Notes on a minibinder interface: the Lin1299 protein

The target is Lin1299 protein, and the sequence below may be one domain of it. The site considered here poses a mixed chemical problem. Most of it is helical surface, where oily side chains lie close to acidic ones, and a short loop adds an aromatic residue and some exposed backbone. A binder must cover the oily part with nonpolar side chains of suitable size, answer the negative charges around it, and avoid leaving polar groups without partners.

Target sequence: MTSKQKEFIDQLLLEKEWELTNDLQSYNDGEVTQEVAANIIEYLISCDDTANAAAIRVEMMNRMTDRQKNFITELLSEKIWKTTSEIEIFLSSNNTEVDKYTASVIIEYLLSCKNKYNLAI

Starting binder sequence: SSAAERRRRRLAAKNMKKLIKLVKKNRSKLSIKKLKMISQAITRDGLDSEEGFQKVVDVLKELAASN

Backbone model:
């Protein structure tokens, strides 16, 4: 498990409505593999936002910045990632339906992913 | 939405970022069940006021100090 994966899991545990799973129990009991951490992240991303996180999203309804868009585009080319609903919106609209909060979630997820080029070795 | 509403929501977003940093600083003292209790405190007390934020911080510190 990378430090970026751990930080992102902890953030999601505060922001999401989640239930205890076997993988989350293992995460709580000690360090997990990068694969298990990635599965936890995918699960937590699929969960509904808590009421407070949803309210914060309303405040960040402003369209994502060009800097966020360019960074996501770069990360999508450099990382091994799985499609999330947020990434689907980004790819289908190419920025027109993505707000700053959604862009932030995409960026945090992609930063937690493995690099394509590092895995070649 | 009104200017006051926007200010409250900006404050909530700022306080959430502060809270995430405090969790990171205290992470070794916080099980995932304690993180869920902090999340529940966030919903209950709110982050859109300094009073609510301080109550959530107090919950975090109490949980970090408990066994």
């Amino acid at each position: 498990m990378t430090s970026k994966q751990k930080e992102f899991i902890d953030q999601l545990l505060l922001e999401k409505e989640w239930e205890l799973t076997n993988d989350l129990q293992s995460y709580n009991d000690g360090e997990v593999t990068q694969e298990v951490a990635a599965n936890i992240i995918e699960y937590l991303i699929s969960c509904d936002d808590t009421a407070n996180a949803a309210a914060i999203r309303v405040e960040m309804m402003n369209r994502m910045t060009d800097r966020q868009k360019n960074f996501i585009t770069e990360l999508l080319s450099e990382k091994i990632w799985k499609t999330t609903s947020e990434i689907e919106i980004f790819l289908s609209s190419n920025n027109t339906e993505v707000d700053k909060y959604t862009a932030s979630v995409i960026i945090e997820y992609l930063l937690s992913c493995k690099n394509k080029y590092n895995l070649a070795i | 939405s009104s200017a006051a509403e926007r200010r409250r929501r900006r404050l909530a977003a700022k306080n959430m970022k502060k809270l995430i940093k405090l969790v990171k600083k205290n992470r070794s003292k916080l099980s995932i069940k304690k993180l869920k209790m902090i999340s529940q405190a966030i919903t209950r007390d709110g982050l859109d006021s300094e009073e609510g934020f301080q109550k959530v911080v107090d919950v975090l510190k109490e949980l970090a100090a408990s066994n």

The binder is a minibinder of 67 residues. On the target, the nonpolar ground is formed by Leu13, Leu14, Leu24 and Ile56, with Trp18 and Leu20 in the loop. The acidic residues are Glu7, Asp10, Glu15 and Glu59. Tyr27, Asn28 and Asn52 add polar character.

Two binder helices faced this site at the start. On helix 1, Arg9 and Arg10 lay against target Glu59, Met16 against Ile56, and Ile20 against Gln11. Further along, Lys24 formed a salt bridge with Glu7, and Arg27 formed one with Asp10. On helix 2, Ile32 sat among Leu13, Trp18, Leu24, Tyr27 and Asn28. Leu35, Ile38 and Ser39 met Leu14, Lys36 reached the backbone of Trp18, and Ile42 touched Asn52.

Everything below, structures and outcomes alike, was computed by a structure prediction model, and no experiment has tested it. Each candidate was made by substitution in the best design so far, called the template, and was compared with that template. A candidate predicted to be better became the new template.

The first candidate carried Arg6 to Glu, near the start of helix 1. The modelled interface was essentially unchanged, and the template stayed as it was. Arg6 had made only a marginal contact with target Glu59, and the new glutamate did the same. Reversing the charge might be expected to matter beside an acidic residue, but the contact was probably too slight for that. Binder Leu35 also lost its contact with Leu14, with no visible effect on the outcome.

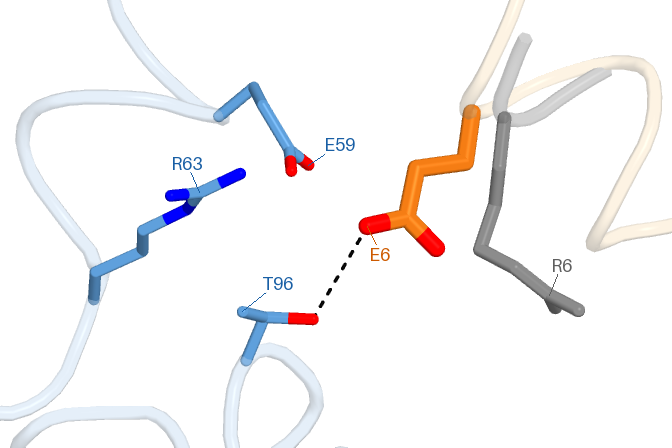
Close-up of Arg6 to Glu, with the old side chain in gray, the new one in orange, and target residues Glu59, Arg63 and Thr96 in blue. These views use one predicted model apiece and draw its polar contacts as dashes; only those that persist from model to model count as bonds in the text.

The second candidate combined Arg27 to Glu, at the end of helix 1, with Leu47 to Phe, in a loop. The modelled interface deteriorated, and the template was kept. Arg27 had held a salt bridge with target Asp10, while Leu47 had only grazed Asn52. The model could not place either new side chain dependably. A glutamate facing Asp10 sets negative against negative, which may have contributed, but the pair does not show how the cost was shared.

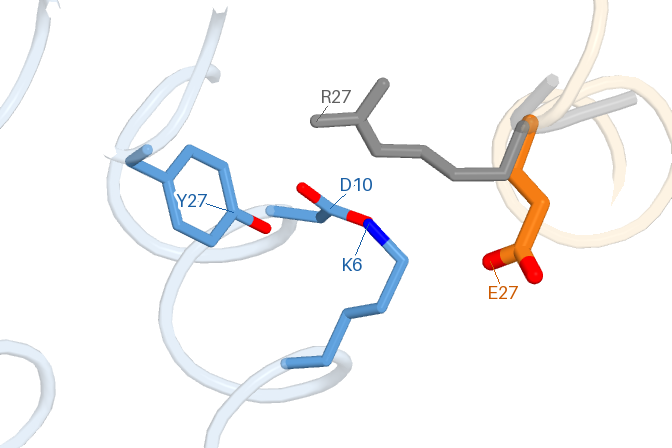
Close-up of Arg27 to Glu, with target residues Lys6, Asp10 and Tyr27 drawn.

The third candidate carried Arg9 to His, on helix 1. The modelled interface came out level with the template, which was retained. Arg9 had rested on target Val58 and Glu59, and His9 rested on the same two residues. The preserved contacts fit the unchanged outcome.

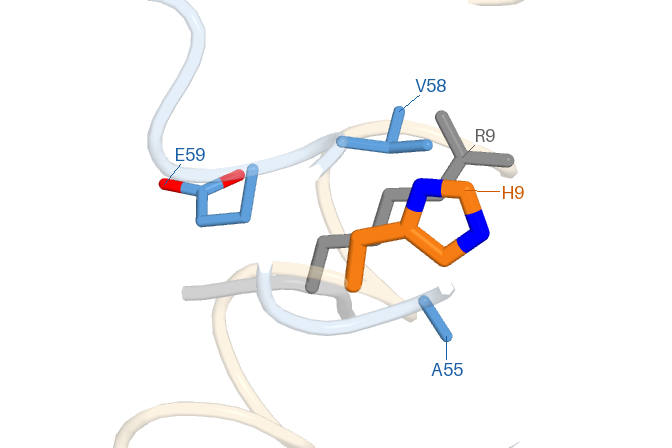
Close-up of Arg9 to His, with target residues Ala55, Val58 and Glu59 drawn.

The fourth candidate joined Ile20 to His with Arg27 to Tyr, both on helix 1. The combination was computed to be unfavorable, and the template did not change. Ile20 had lain against target Gln11, and Arg27 had again supplied the salt bridge to Asp10. Neither replacement was given a reliable position. Tyrosine has no positive charge to offer Asp10, a likely part of the loss, though the histidine may have been costly too.

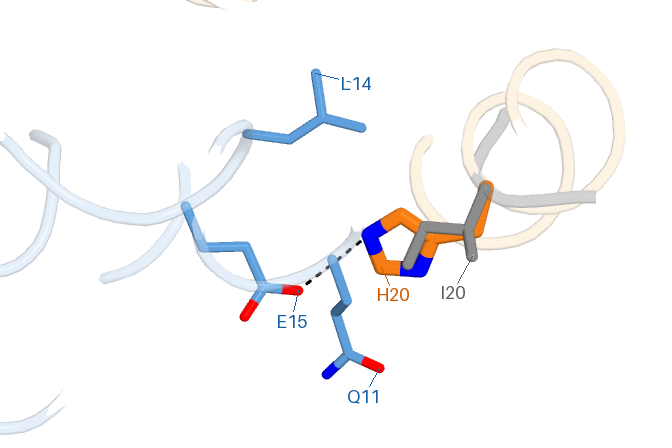
Close-up of Ile20 to His, with target residues Gln11, Leu14 and Glu15 drawn.

The fifth candidate carried Ser31 to Gln, in the loop just before helix 2. The modelled interface deteriorated, so the template remained. Ser31 had made a light contact with target Asn28, and the glutamine could not be positioned with any certainty. Glutamine is considerably larger than serine, and its bulk may have been hard to accommodate here.

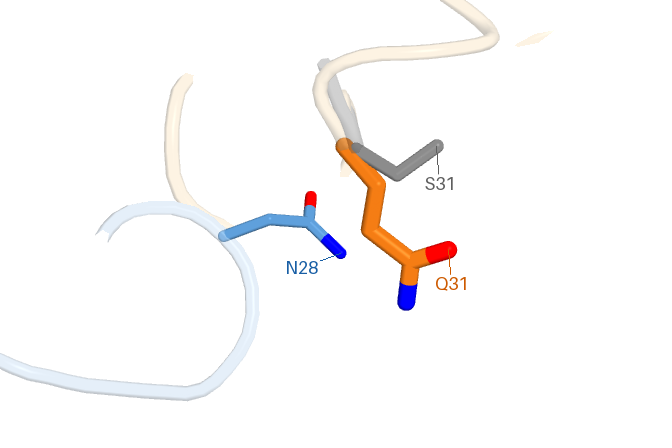
Close-up of Ser31 to Gln, laid onto the earlier design's pose, with target residue Asn28 drawn.

The sixth candidate carried Ala13 to Val, on helix 1. The modelled interface improved, and this candidate became the new template. Ala13 had only skimmed target Ile56, whereas Val13 rested firmly on both Ile56 and Glu59. Valine has more nonpolar surface than alanine, which probably suits the neighborhood of Ile56.

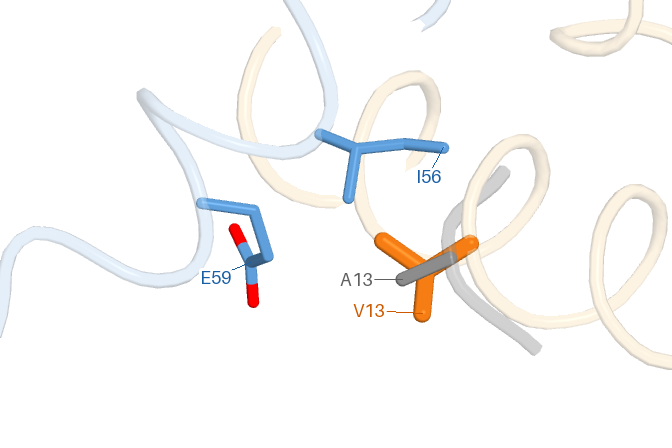
Close-up of Ala13 to Val, with target residues Ile56 and Glu59 drawn.

The seventh candidate paired Lys24 to Arg, on helix 1, with Lys33 to Phe, on helix 2. The modelled interface improved by a large margin, and both substitutions were carried forward. Lys24 had formed a salt bridge with target Glu7. Arg24 stayed against Glu7, although the salt bridge was no longer seen. Lys33 had no lasting contact with the target, while Phe33 settled on Leu20. An aromatic, nonpolar side chain is a natural partner for leucine, but the gain belongs to the pair and cannot be assigned to either member.

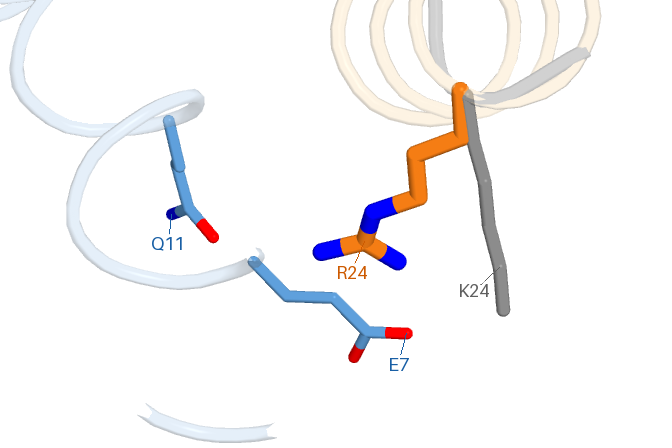
Close-up of Lys24 to Arg, with the old binder laid onto the new pose and target residues Glu7 and Gln11 drawn.

The eighth candidate combined Ser31 to Ala with Phe33 to Asp. The modelled interface deteriorated sharply, and the template was kept. Ala31 kept the light touch on target Asn28 that Ser31 had made. Asp33, however, lost the contact that Phe33 had made with Leu20. A charged side chain is a poor match for leucine, so the aspartate is the likelier source of trouble, though the two substitutions were not separated.

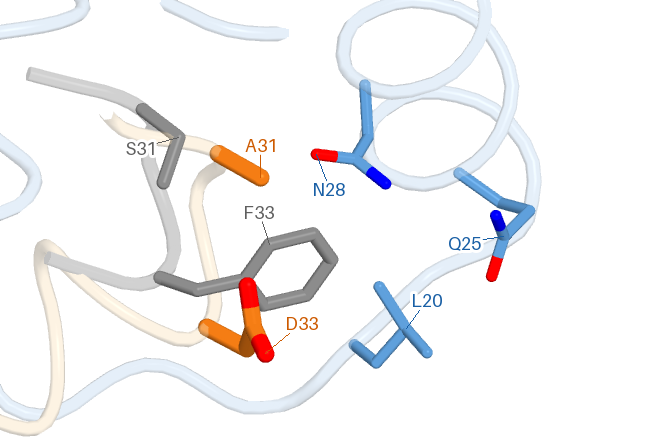
Close-up of Phe33 to Asp and Ser31 to Ala, with target residues Leu20, Gln25 and Asn28 drawn.

The ninth candidate joined Arg10 to Lys with Arg24 to Tyr, both on helix 1. The change was computed to be unfavorable, and the template stood. In the template, Arg10 formed a salt bridge with target Glu59, and its side chain hydrogen-bonded to the backbone of Glu97. Lys10 kept the backbone hydrogen bond and lay against both glutamates, but the salt bridge was gone. Tyr24 stayed against Glu7 and added a hydrogen bond to its backbone. Tyrosine gives up arginine's positive charge beside Glu7, which may have mattered, but the pair leaves the cause open.

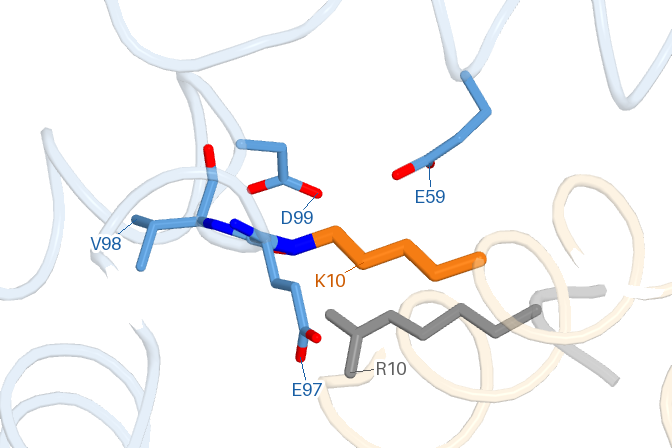
Close-up of Arg10 to Lys, with target residues Glu59, Glu97, Val98 and Asp99 drawn.

The tenth candidate combined Arg27 to Glu with Leu35 to Phe, the latter on helix 2. The modelled interface deteriorated greatly, and the template was unchanged. Arg27 had its salt bridge with target Asp10, despite having Lys6 nearby, and Leu35 had lain against Asp10, Leu13 and Leu14. Neither new side chain was placed dependably. The reversed charge near Asp10 and the bulkier ring near the two leucines are both plausible causes, and the result does not choose between them.

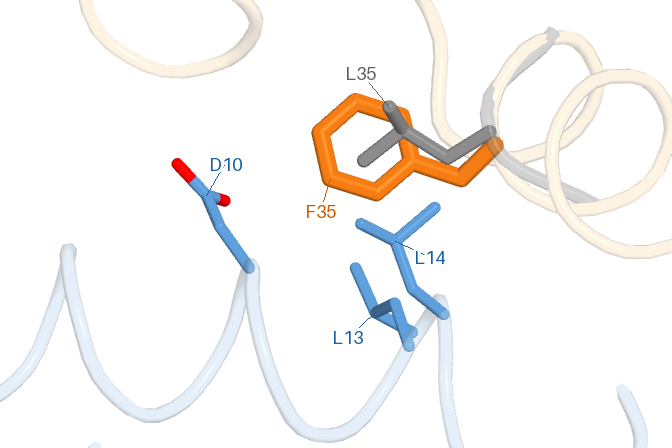
Close-up of Leu35 to Phe, with target residues Asp10, Leu13 and Leu14 drawn.

The eleventh candidate paired Arg10 to His with Leu35 to Ile. The modelled interface improved, and both substitutions entered the new template. Arg10's salt bridge with target Glu59 gave way to a hydrogen bond from His10 to the same residue. His10 also touched Thr96 and Glu97 and hydrogen-bonded to the backbone of both. Ile35 kept Leu13 and Leu14 but no longer met Asp10. Elsewhere, Arg24 gained a hydrogen bond to Gln11, and Ile42 gained contact with Leu14. Histidine's polar ring suits this polar surroundings, but the credit is shared with the isoleucine.

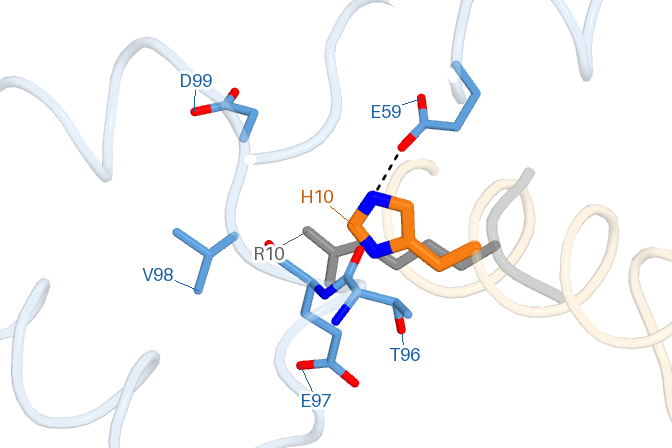
Close-up of Arg10 to His, with target residues Glu59, Thr96, Glu97, Val98 and Asp99 drawn.

The twelfth candidate combined Ile32 to Asn with Phe33 to Leu, neighbors at the start of helix 2. The modelled interface deteriorated severely, and the template was retained. Ile32 had touched target Leu13, Trp18, Leu24, Tyr27 and Asn28, and its backbone had hydrogen-bonded to Asn28. Phe33 had covered Leu20. Neither replacement found a trustworthy position. Putting polar asparagine among these mostly nonpolar residues was probably costly, while the leucine's share is unknown.

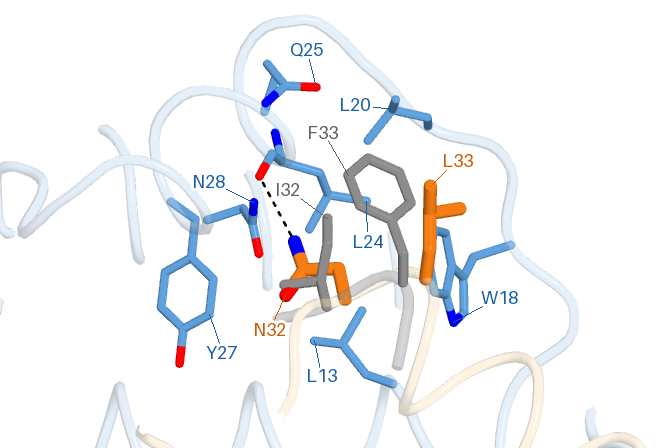
Close-up of Ile32 to Asn and Phe33 to Leu, with target residues Leu13, Trp18, Leu20, Leu24, Gln25, Tyr27 and Asn28 drawn.

The thirteenth candidate joined Ile38 to Gly with Ser39 to Asp, both on helix 2. The pair was computed to be strongly unfavorable, and the template did not move. Ile38 had rested on target Leu14, and Ser39's side chain had hydrogen-bonded to that leucine's backbone. The model was unsure where either new residue belonged. Glycine has no side chain with which to cover Leu14, a likely loss, but the aspartate's effect cannot be told apart from it.

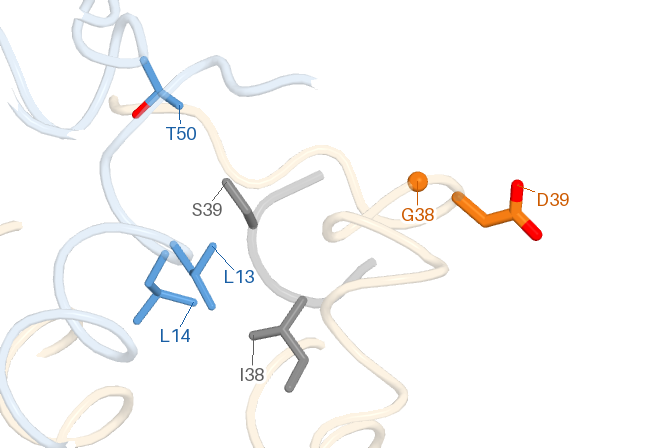
Close-up of Ser39 to Asp and Ile38 to Gly, laid onto the earlier design's pose, with target residues Leu13, Leu14 and Thr50 drawn.

The fourteenth candidate combined Arg7 to His, on helix 1, with Ile32 to Arg. The modelled interface deteriorated by a wide margin, and the template was kept. Arg7 had no lasting contact with the target, whereas Ile32 held its broad set of contacts around Leu13, Trp18 and Leu24. Neither substituted side chain was confidently placed. Since Arg7 had so little to lose, the charged arginine at position 32 is the likelier cause, though this remains an inference.

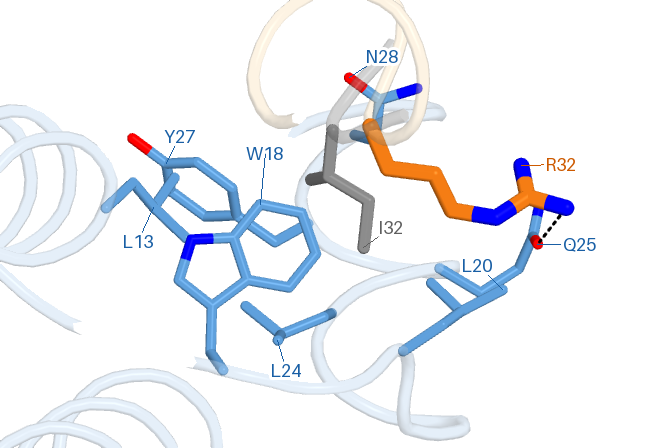
Close-up of Ile32 to Arg, with target residues Leu13, Trp18, Leu20, Leu24, Gln25, Tyr27 and Asn28 drawn.

The fifteenth candidate paired Ile35 to Val with Ile42 to Leu, both on helix 2. The modelled interface deteriorated markedly, and the template stayed. Val35 still met target Leu13 and Leu14. Leu42 lost Leu14 but kept Asn52, and its backbone gained a hydrogen bond there. Ile38 also lost its contact with Leu14, while Leu19 gained one and Arg24 hydrogen-bonded to the backbone of Glu7. With gains and losses so mixed, the contacts do not account for the size of the drop.

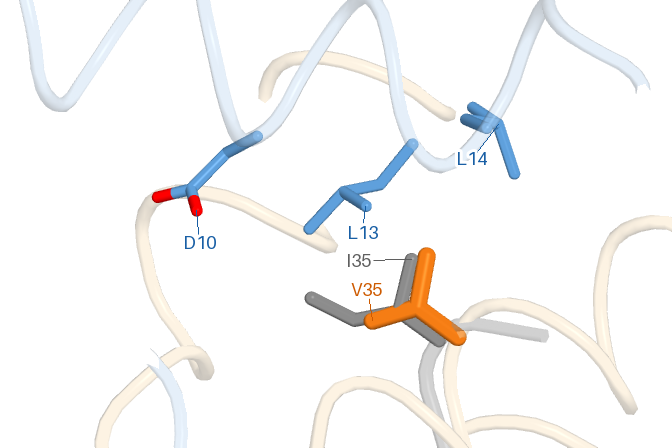
Close-up of Ile35 to Val, with target residues Asp10, Leu13 and Leu14 drawn.

The sixteenth candidate combined His10 to Lys with Ile32 to Pro. The outcome was computed to be far less favorable, and the template was unchanged. His10 had made its hydrogen bonds to target Glu59 and to the backbone of Thr96 and Glu97, and Ile32 its contacts with the nonpolar patch and Asn28. Neither new residue was placed with assurance. Proline's side chain is smaller than isoleucine's and probably covers less of that patch, but the lysine may also have contributed.

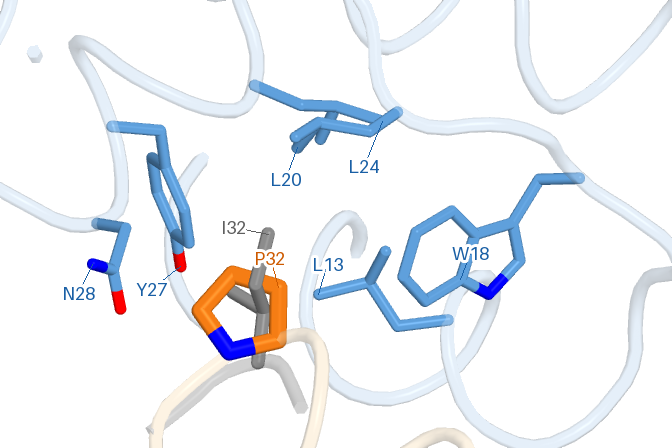
Close-up of Ile32 to Pro, with target residues Leu13, Trp18, Leu20, Leu24, Tyr27 and Asn28 drawn.

The seventeenth candidate joined Val13 to Ala with Arg24 to Lys, returning both positions to their starting residues. The modelled interface deteriorated, and the template was kept. Val13 had touched target Ile56, Glu59 and Met60, while Ala13 reached only Ile56. Lys24 recovered a salt bridge with Glu7 but lost Arg24's hydrogen bond to Gln11. The smaller alanine probably gave up useful contact, though the lysine's part is not isolated.

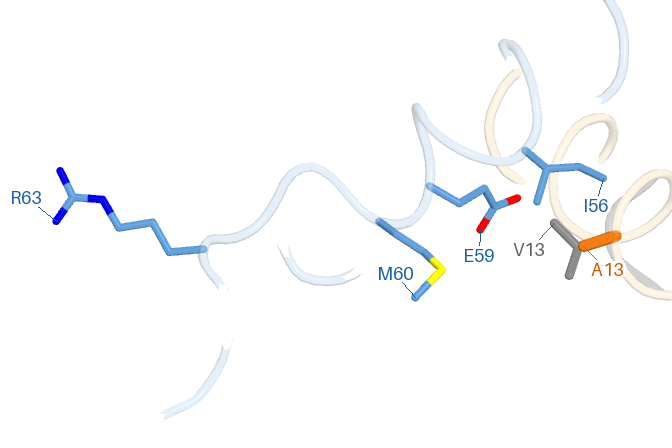
Close-up of Val13 to Ala, with target residues Ile56, Glu59, Met60 and Arg63 drawn.

The eighteenth candidate carried Ile42 to Leu by itself. The modelled interface deteriorated, and the template remained. Ile42 had rested on target Leu14 and Asn52. Leu42 lost both of those side-chain contacts, although its backbone hydrogen-bonded to Asn52. The two side chains are equally oily, so shape probably matters here. The earlier pairing with Ile35 to Val had fared worse than this single substitution, which suggests that valine at position 35 added a cost of its own.

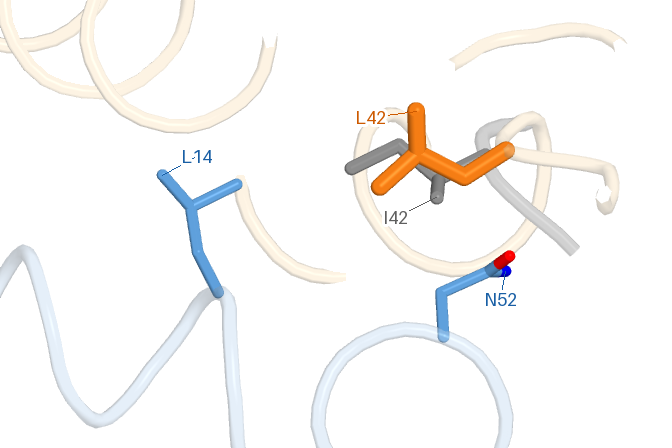
Close-up of Ile42 to Leu, with target residues Leu14 and Asn52 drawn.

The nineteenth candidate carried Met16 to Asn, on helix 1. The modelled interface improved, and this candidate replaced the template. Met16 had touched target Leu14, Glu15 and Ile56, while Asn16 kept only Ile56. Fewer contacts accompanied a better prediction, so the contacts do not explain this gain.

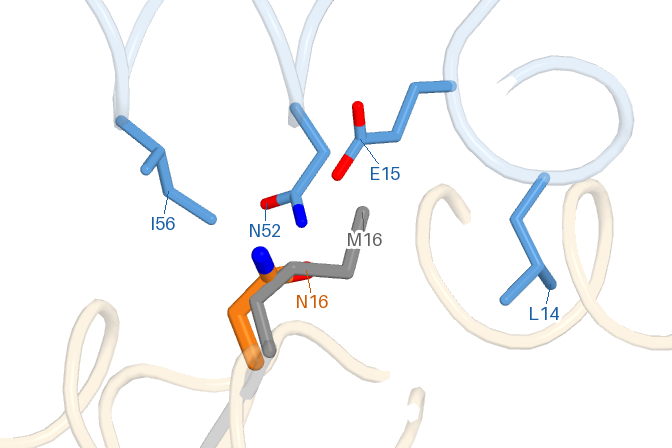
Close-up of Met16 to Asn, with target residues Leu14, Glu15, Asn52 and Ile56 drawn.

That candidate was the best of the series. It differed from the starting binder by Arg10 to His, Ala13 to Val, Met16 to Asn, Lys24 to Arg, Lys33 to Phe and Leu35 to Ile. Its interface was modelled with confidence and was predicted to be far better than the starting one.

Best binder sequence: SSAAERRRRHLAVKNNKKLIKLVRKNRSKLSIFKIKMISQAITRDGLDSEEGFQKVVDVLKELAASN

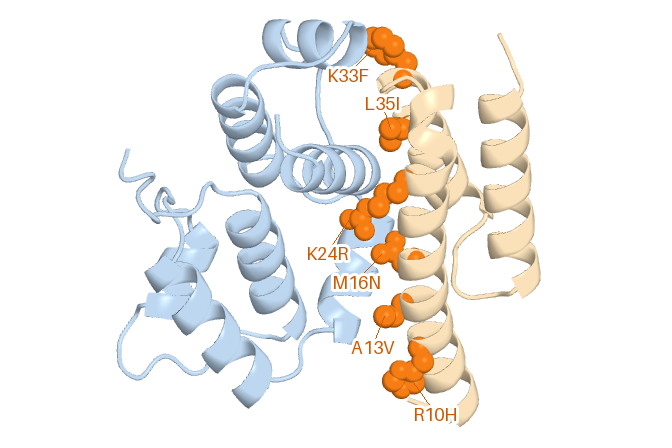
The whole final complex, with the target in pale blue, the binder in pale orange, and the side chains that differ from the start as orange spheres.

What, then, does this target want from a binder? The predictions favor a nonpolar core on helix 2. Position 32 appears to need isoleucine, facing target Leu13, Trp18 and Leu24: asparagine, arginine and proline all came with large losses, though always beside a second substitution. Position 33 favored phenylalanine over Leu20, and candidates with aspartate or leucine there fared much worse, again in pairs. Position 35 favored isoleucine against Leu13 and Leu14, with phenylalanine and valine both appearing in poor combinations. At position 42, isoleucine was better than leucine, and that comparison was clean. Ile38 and Ser39, both at Leu14, are best left alone, since changing them together was costly.

On helix 1, the predictions favor positive charge opposite the acidic residues. Arg27 faces target Asp10, and every candidate that replaced it with glutamate or tyrosine was worse, though never alone. Position 24, beside Glu7, did well as arginine, but its advantage over lysine was not isolated. Position 10 favored histidine near Glu59, Thr96 and Glu97, also within a pair. Valine at 13 was a clear gain over alanine beside Ile56, and asparagine at 16 was better than methionine for reasons the contacts do not show. Positions 6 and 9 tolerated the single changes tried.

The things to avoid, as far as these predictions go, are polar or charged side chains in the nonpolar patch, loss of the positive charge facing Asp10, and a bulky glutamine at loop position 31. Even similar nonpolar side chains should not be assumed interchangeable.